The target was YciE, a ferritin-like metal-binding protein from Granulicella. The site lay along two helical stretches and an adjoining loop, and the binder was a 92-residue miniprotein.

Target sequence: MNPDLTTYLHDHLAGANAAIEVIGLLQKHSGEPVLVSFLTSLLIEVQEDKLTLEKLLSSLSLGPSTLKDSAAWVGSQVVSLKVRGGKNAFGAFEGLEFLSLGIQGKLHLWKALERSVACGGVQDKPDFRLLIERAEVQHRNVEDLRLALATIAL

Starting binder: SSSEAIRMKHERKPVKALAKFLIDYLGGSSGSSSSSSSSGGPLTEIELIVLDKAINKLEVLIDYEENKGDDPEALAEFLILRDKLRAIRAAN

Backbone model:
Amino acid sequence: MNPDLTTYLHDHLAGANAAIEVIGLLQKHSGEPVLVSFLTSLLIEVQEDKLTLEKLLSSLSLGPSTLKDSAAWVGSQVVSLKVRGGKNAFGAFEGLEFLSLGIQGKLHLWKALERSVACGGVQDKPDFRLLIERAEVQHRNVEDLRLALATIAL
Amino acid sequence: SSSEAIRMKHERKPVKALAKFLIDYLGGSSGSSSSSSSSGGPLTEIELIVLDKAINKLEVLIDYEENKGDDPEALAEFLILRDKLRAIRAAN
């Protein structure tokens, strides 16, 4: 059992939970119906990716998450977004920036796990190549929208 | 691979929902007048980006069904949705 792997996976699971919460805030506060519809599609994908990570944790026989330090940082970012996230163009821009960074973190996760010996040996190993490709598309899509909002928000 | 088939199957519903919403909201035949982009007005940058992303998602589903899949009814629906979105895109 590798405690550093456990910490790494738990930290990223906390990031996934925060991403889901931020998507919900943007959906609730956005006045752009097509952005809301896009975010609904993204939410489904992010929830599937979170489930993949949860199944991997289970396959590695790792304990439930103890969301200490990374949850504190992630929680403070989500609290800031709850105050202003999505309520105007700048709030939507900030929320999309959080998601863009979070998806990049997920991309880093999948790339690192593709190289992990412990993850390489599990039964029903995730197809990390496909997960990487999905995260690249997710990131590109969110970043394009974030930059389009920058024209209005900044 | 079977992972790819599972992913494509899981993506069908959300991609179709997004496409249908955009057709109704942005198209001239379904009354998209409730948005900032009226049926007579130009699409916003956000609307163009989301429209292009939805078309791309449909193209991926179409390509899969044409080359690897076995669901002609799904393919026919994707082609209809893609063609309607392309018509909206071409008008803007």
């Amino acid at each position: 059992m590798n405690p550093d792997l456990t910490t790494y996976l738990h930290d990223h699971l906390a990031g996934a939970n925060a991403a889901i919460e931020v998507i919900g805030l943007l959906q609730k506060h956005s006045g752009e119906p097509v952005l809301v519809s896009f975010l609904t599609s993204l939410l489904i994908e992010v929830q599937e990716d979170k489930l993949t990570l949860e199944k991997l944790l289970s396959s590695l026989s790792l304990g439930p998450s103890t969301l200490k330090d990374s949850a504190a940082w992630v929680g403070s970012q989500v609290v800031s977004l709850k105050v202003r996230g999505g309520k105007n163009a700048f709030g939507a821009f900030e929320g999309l920036e959080f998601l863009s960074l979070g998806i990049q973190g997920k991309l880093h996760l999948w790339k690192a796990l593709e190289r992990s010996v412990a993850c390489g040996g599990v039964q029903d190993k995730p197809d990390f190549r496909l997960l990487i490709e999905r995260a690249e598309v997710q990131h590109r899509n969110v970043e394009d929208l974030r930059l389009a909002l920058a024209t209005i928000a900044l | 691979s079977s992972s790819e088939a599972i992913r494509m199957k899981h993506e069908r519903k959300p991609v179709k929902a997004l496409a249908k919403f955009l057709i109704d909201y942005l198209g001239g035949s379904s009354g998209s007048s409730s948005s900032s982009s009226s049926s007579g007005g130009p699409l916003t940058e956000i609307e163009l980006i989301v429209l292009d992303k939805a078309i791309n998602k449909l193209e991926v589903l179409i390509d899969y069904e044409e080359n690897k899949g076995d669901d002609p009814e799904a393919l026919a629906e994707f082609l209809i949705l893609r063609d309607k979105l392309r018509a909206i895109r071409a008008a803007n």

All structures and effects on binding described here were computed, not measured at the bench. The starting design faced the target with its first and second helices and served as the initial lead. Each variant was built on the current lead and compared with it. Replacements always refer to binder residues.

## Variant 1: R7→K/E45→S

R7, in the first helix, lay against target L130 and R134 and hydrogen-bonded to the L130 backbone. Binder E45, in the second helix, touched target A148. Predicted affinity was far lower, and the complex could not be modelled reliably. Both new side chains were smaller and may have covered less surface, but their effects could not be separated.

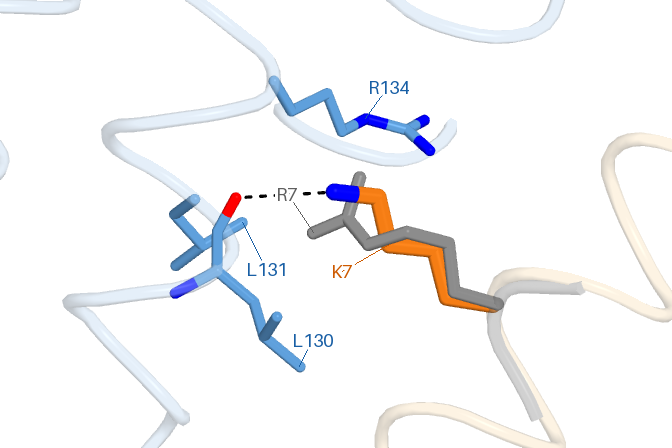
R7→K beside target L130, L131 and R134, with the old side chain gray, the new one orange and target residues blue. Each close-up shows one of several predicted models, with close polar atoms joined by dashes; a bond that most other predictions lack is treated as absent in the text.

## Variant 2: P14→L/V50→S

P14, in the first helix, rested on target I44, while V50, in the second, met target V34 and F38. The pair was expected to reduce affinity sharply, and no dependable binding arrangement emerged. Leucine may have crowded a close approach, or serine may have left a hydrophobic patch poorly covered.

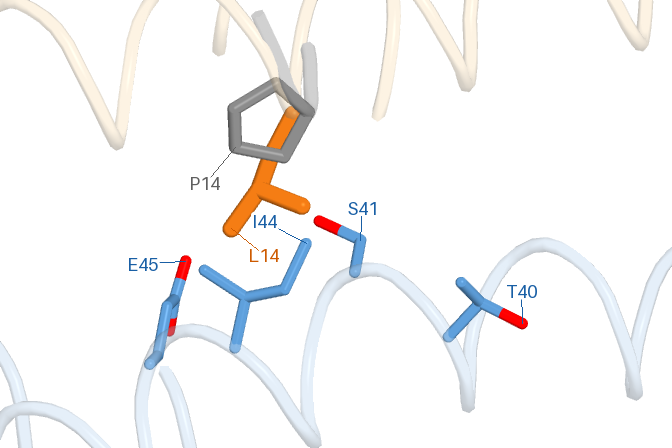
P14→L, overlaid on the earlier pose, near target T40, S41, I44 and E45.

## Variant 3: S1→Q/F21→Y

The terminal S1 grazed target D127 and L130, and F21, in the first helix, covered target P33, V34 and S37. Predicted affinity was essentially unchanged, so the lead stayed. Q1 made no lasting contact, while Y21 kept all three partners, suggesting room for a hydroxyl on the ring.

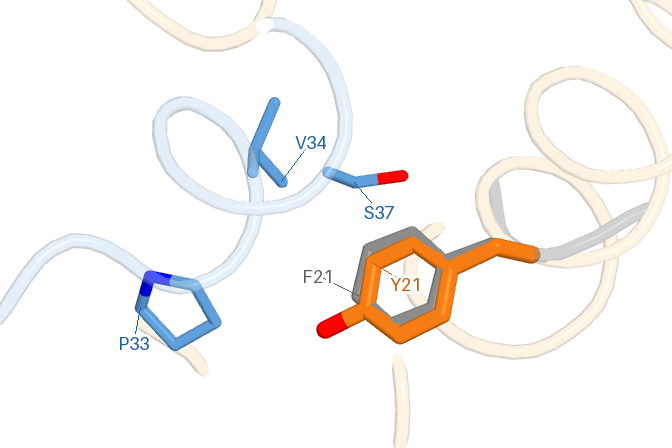
F21→Y with target P33, V34 and S37.

## Variant 4: L22→Q/E45→Y

L22, in the first helix, touched target V34, and binder E45 touched target A148. Predicted affinity was much lower. Y45 still met A148, but Q22 left V34 to hydrogen-bond with target S37, and binder I49 lost target D144. The new polar bond may have been poor compensation for a hydrophobic contact, although the tyrosine could also have contributed.

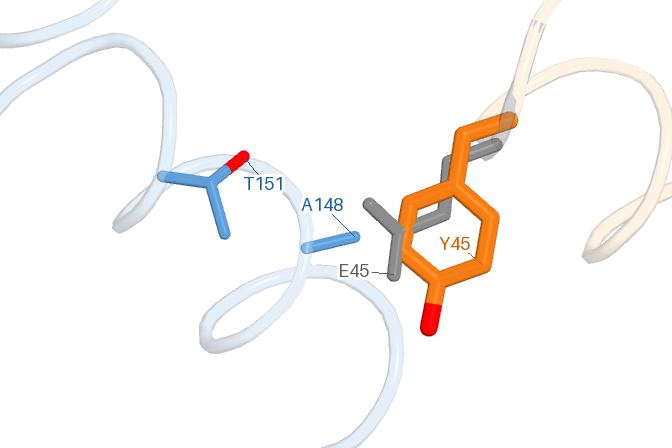
E45→Y with target A148 and T151.

## Variant 5: E11→R/E47→L

E11, in the first helix, formed a salt bridge with target R134 while lying near the like-charged target E45. E47, in the second, touched target V34. These replacements were expected to reduce affinity greatly, and the binder's placement became uncertain. A positive charge facing R134 was a plausible cause, though not an isolated one.

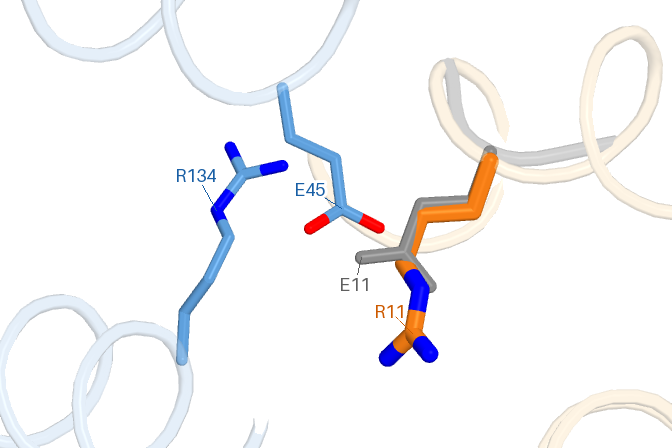
E11→R, overlaid on the earlier pose, between target E45 and R134.

## Variant 6: R7→F/K20→E

R7 bonded to the target L130 backbone but sat close to another positive residue, target R134. K20, also in the first helix, had no stable partner on the target. Predicted affinity was higher, and this variant became the current lead. F7 lay against R134, while E20 stayed clear of the target. An aromatic ring can pair favorably with arginine without charge repulsion, which may have outweighed the lost hydrogen bond; a contribution from E20 remained possible.

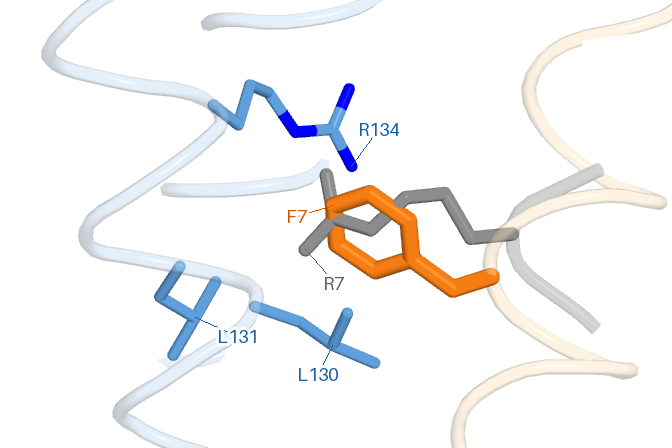
R7→F with target L130, L131 and R134.

## Variant 7: F7→S/L22→E

F7 rested against target R134, and L22 against target V34. Predicted affinity was far lower, with no trustworthy model of the complex. Serine removed the ring and glutamate put a charge beside a hydrocarbon side chain, so either could have undermined the interface.

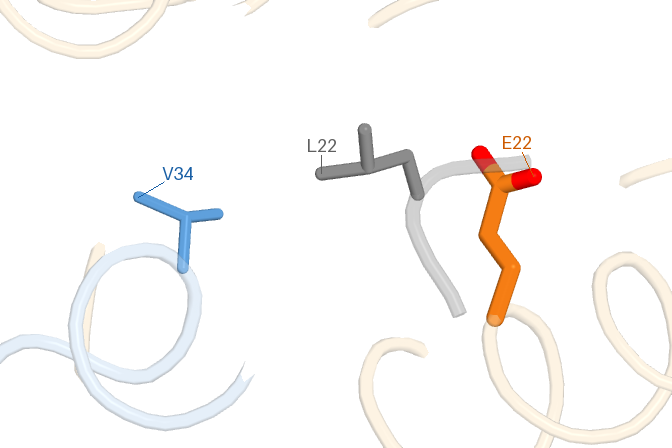
L22→E, overlaid on the earlier pose, beside target V34.

## Variant 8: L26→H/E45→D

L26, in the first helix, only brushed target V34, and binder E45 touched target A148. The variant was expected to leave affinity about the same and was not retained. Neither H26 nor D45 held a steady contact, which suggested that these peripheral interactions contributed little in this lead.

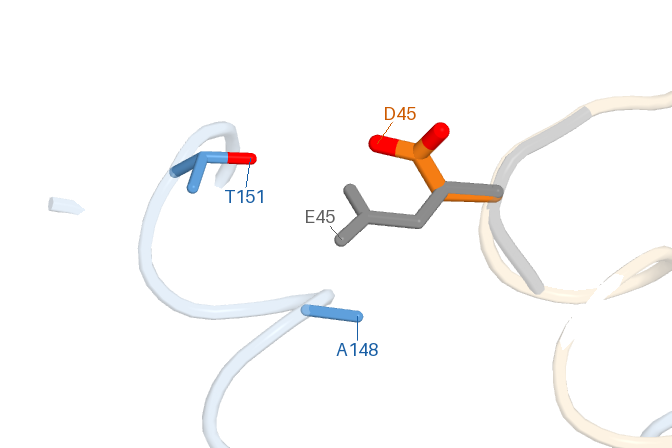
E45→D near target A148 and T151.

## Variant 9: P14→W/L18→T

P14 lay against target S41 and I44, and L18, one turn along, against target S37. Predicted affinity was lower. W14 reached target F38, S41, L42, E45, V137 and N141 and hydrogen-bonded to that glutamate, whereas T18 lost touch with the target. The broader contact did not deliver a net gain, perhaps because the bulky ring disturbed the fit or because threonine was too short.

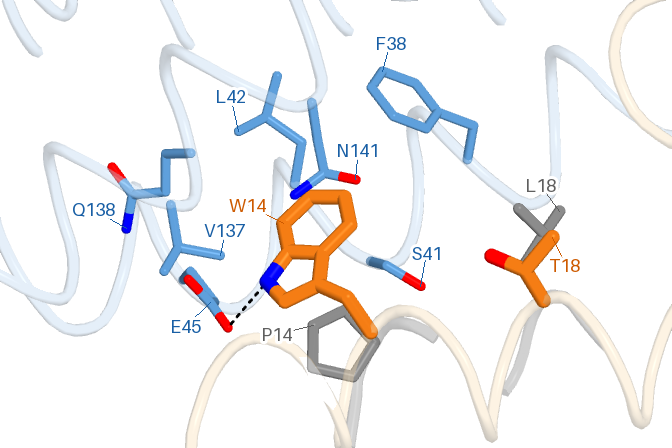
P14→W/L18→T, with the old binder overlaid on the new pose, near target F38, S41, L42, E45, V137 and N141.

## Variant 10: E4→D/P14→L

E4, early in the first helix, touched target L130, while P14 met target S41 and I44. A large reduction in affinity was expected, and the modelled placement was unreliable. Leucine at position 14 had again accompanied a steep decline, hinting at a preference for compact proline, though the shorter D4 could have mattered too.

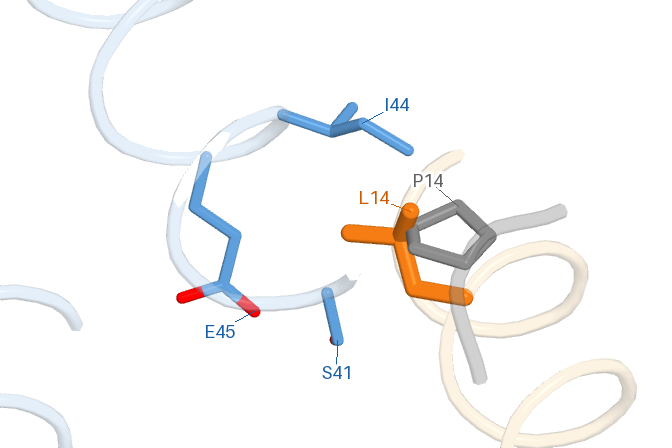
P14→L near target S41, I44 and E45.

## Variant 11: E47→M/K57→Y

E47 touched target V34 near the like-charged target E32. K57, farther along the second helix, formed a salt bridge with target E45. Predicted affinity was much lower, and no well-defined complex resulted. Tyrosine could not replace the ionic pairing, but methionine was also suspect, since leucine at position 47 had accompanied a similar loss.

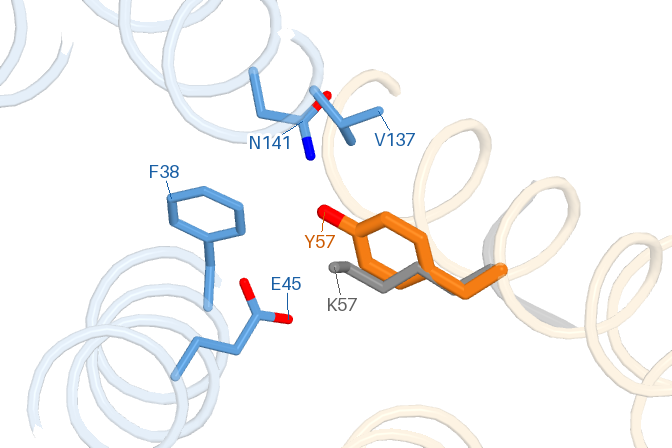
K57→Y, overlaid on the earlier pose, near target F38, E45, V137 and N141.

## Variant 12: S3→K/E47→D

S3, at the start of the first helix, skimmed target D127 and L130, while E47 lay against target V34 and near target E32. The pair was expected to enhance affinity and was carried forward as the current lead. K3 hydrogen-bonded to the backbone of target K125, and D47 kept V34 without the close approach to E32. Binder L18, L26 and V50 gained contacts with target S41, V34 and L145, respectively. Lysine's reach, reduced repulsion, or both may have allowed a closer fit.

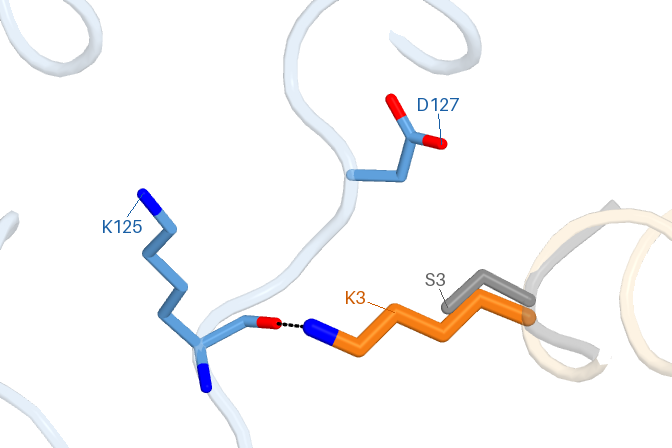
S3→K with target K125 and D127.

## Variant 13: Y25→R/L26→N

Y25, late in the first helix, covered target P33 and V34, and L26 now also rested on V34. Predicted affinity was far lower. R25 retained only V34, N26 had no lasting partner, and binder I46 lost target L145. Because histidine had earlier been tolerated at position 26, loss of the aromatic ring seemed the likelier cause.

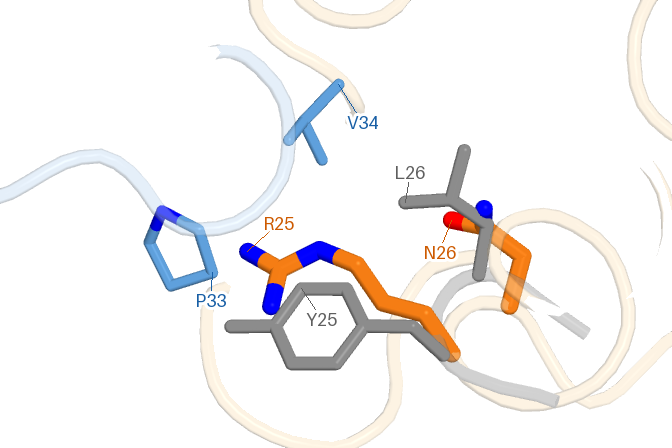
Y25→R/L26→N with target P33 and V34.

## Variant 14: D47→P/K53→Q

D47 touched target V34. K53, in the second helix, hydrogen-bonded to target N141 and formed a salt bridge with target D144. Little change in affinity was predicted, and the lead stood. P47 kept V34 and Q53 bonded to the N141 backbone, while binder L26 and I49 lost target V34 and D144, respectively. The salt bridge appeared dispensable, and proline was probably tolerated because it sat near the start of the helix.

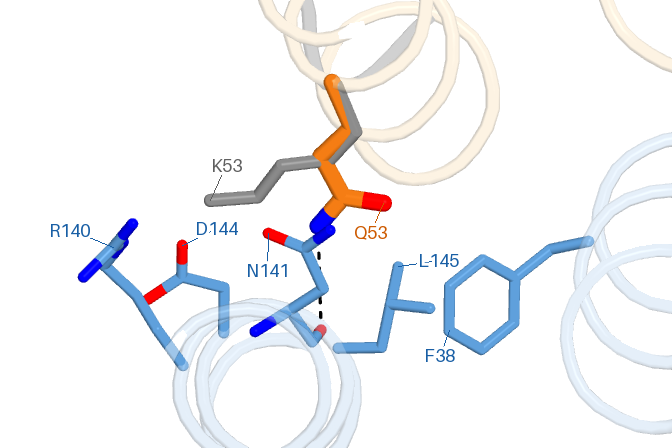
K53→Q with target F38, R140, N141, D144 and L145.

## Variant 15: E45→D/K53→A

Binder E45 met target A148, and K53 engaged target N141 and D144. Predicted affinity stayed about level, leaving the lead in place. D45 and A53 made only glancing contact with A148 and N141, respectively. Elsewhere, binder E4 gained a salt bridge with target R129, and binder I46 reached target E32. Either the original interactions were worth little or the new ones offset their loss.

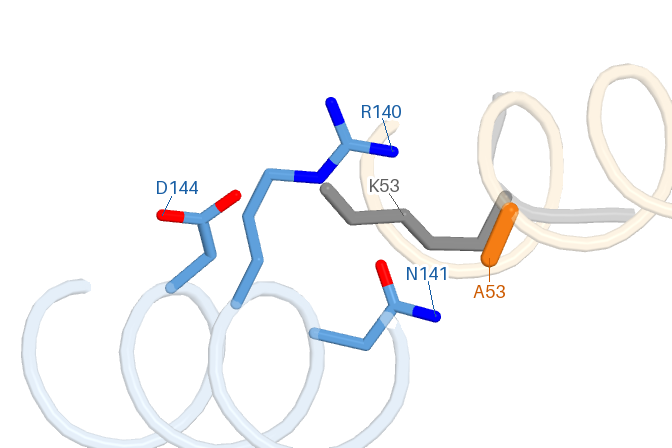
K53→A near target R140, N141 and D144.

## Variant 16: E11→L/K53→D

E11 paired with target R134, and K53 with target D144 and N141. The replacements were expected to reduce affinity substantially. Neither new residue held a contact, the binder shifted, and its K3, P14 and V50 lost target K125, S41 and L145, respectively. Since neutral residues had been tolerated at position 53, the likelier causes were the missing E11 bridge or repulsion between D53 and D144.

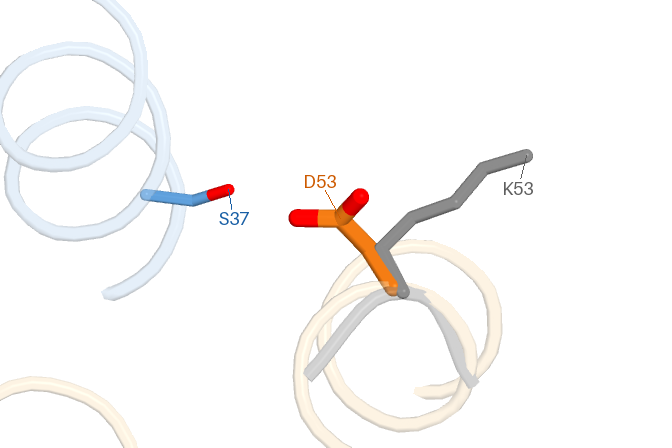
K53→D, with the old binder overlaid on the new pose, and target S37.

## Variant 17: E11→K/F21→L

E11 bridged to target R134, and F21 spanned target P33, V34 and S37. Predicted affinity was much lower. K11 found no stable partner, even in the acidic target E45. L21 touched target S37 and T40 but left P33 and V34, and binder E4 lost target L130. Both the broken ion pair and the missing ring may have counted.

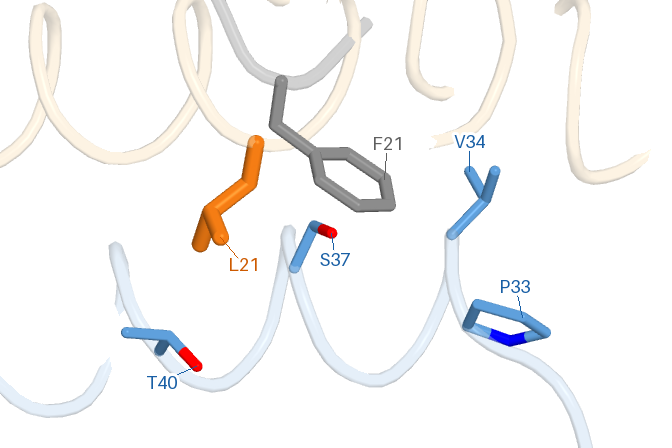
F21→L with target P33, V34, S37 and T40.

## Variant 18: E11→Q/F21→I

The same E11 bridge to target R134 and F21 contacts with target P33, V34 and S37 were altered. Again, a large reduction in affinity was expected. Q11 touched target E45 without the bridge, and I21 kept only S37. Binder K3 gained a salt bridge with target D124 and binder H10 a hydrogen bond with target E48, but binder L18, Y25 and V50 lost target S41, V34 and L145, respectively. The added polar bonds apparently could not make up for the lost charge pairing and packing.

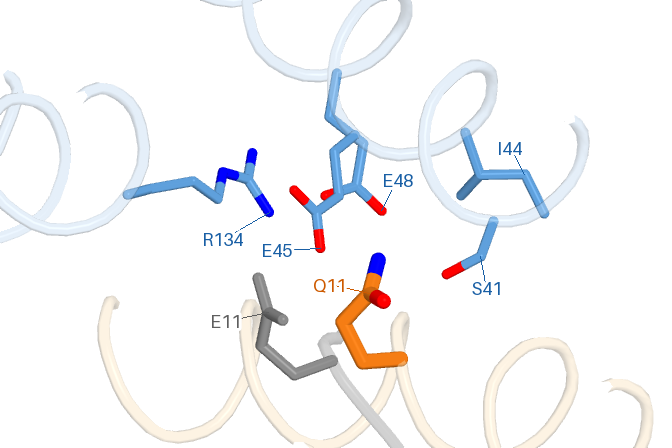
E11→Q with target S41, I44, E45, E48 and R134.

## What the target favored

The best design was variant 12, carrying S3→K/R7→F/K20→E/E47→D. Its predicted affinity was far higher than that of the starting binder, and its interface was modelled with confidence.

Final binder: SSKEAIFMKHERKPVKALAEFLIDYLGGSSGSSSSSSSSGGPLTEIDLIVLDKAINKLEVLIDYEENKGDDPEALAEFLILRDKLRAIRAAN

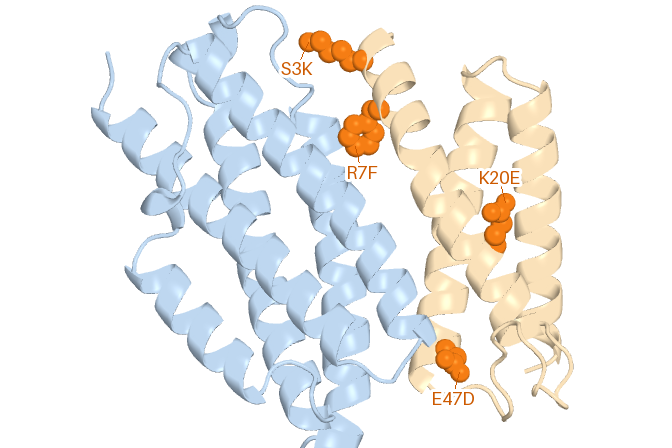
The final complex, with the target pale blue, the binder pale orange and side chains that differ from the start as orange spheres.

Because replacements came in pairs, the preferences of individual positions remained inferences. The predictions favored hydrophobic cover around target P33, V34 and F38, supplied by aromatic rings at binder positions 21 and 25 and by L22 and V50. Binder I46 and I49 extended that cover to target L145, although neither was varied. Near target R134, the predictions favored an aromatic residue at position 7 and glutamate at 11; every variant lacking that glutamate had much lower predicted affinity.

Elsewhere, the models favored compact proline at binder position 14, leucine at 18, a lysine at 3 reaching the target's loop, and a lysine at 57 facing target E45. Aspartate or proline suited position 47, position 45 accepted either acid, and position 53 tolerated neutral residues. The predictions argued against bulk at 14, leucine or methionine at 47, polar substitutes at 22 and 50, and like charges facing target R134 or D144.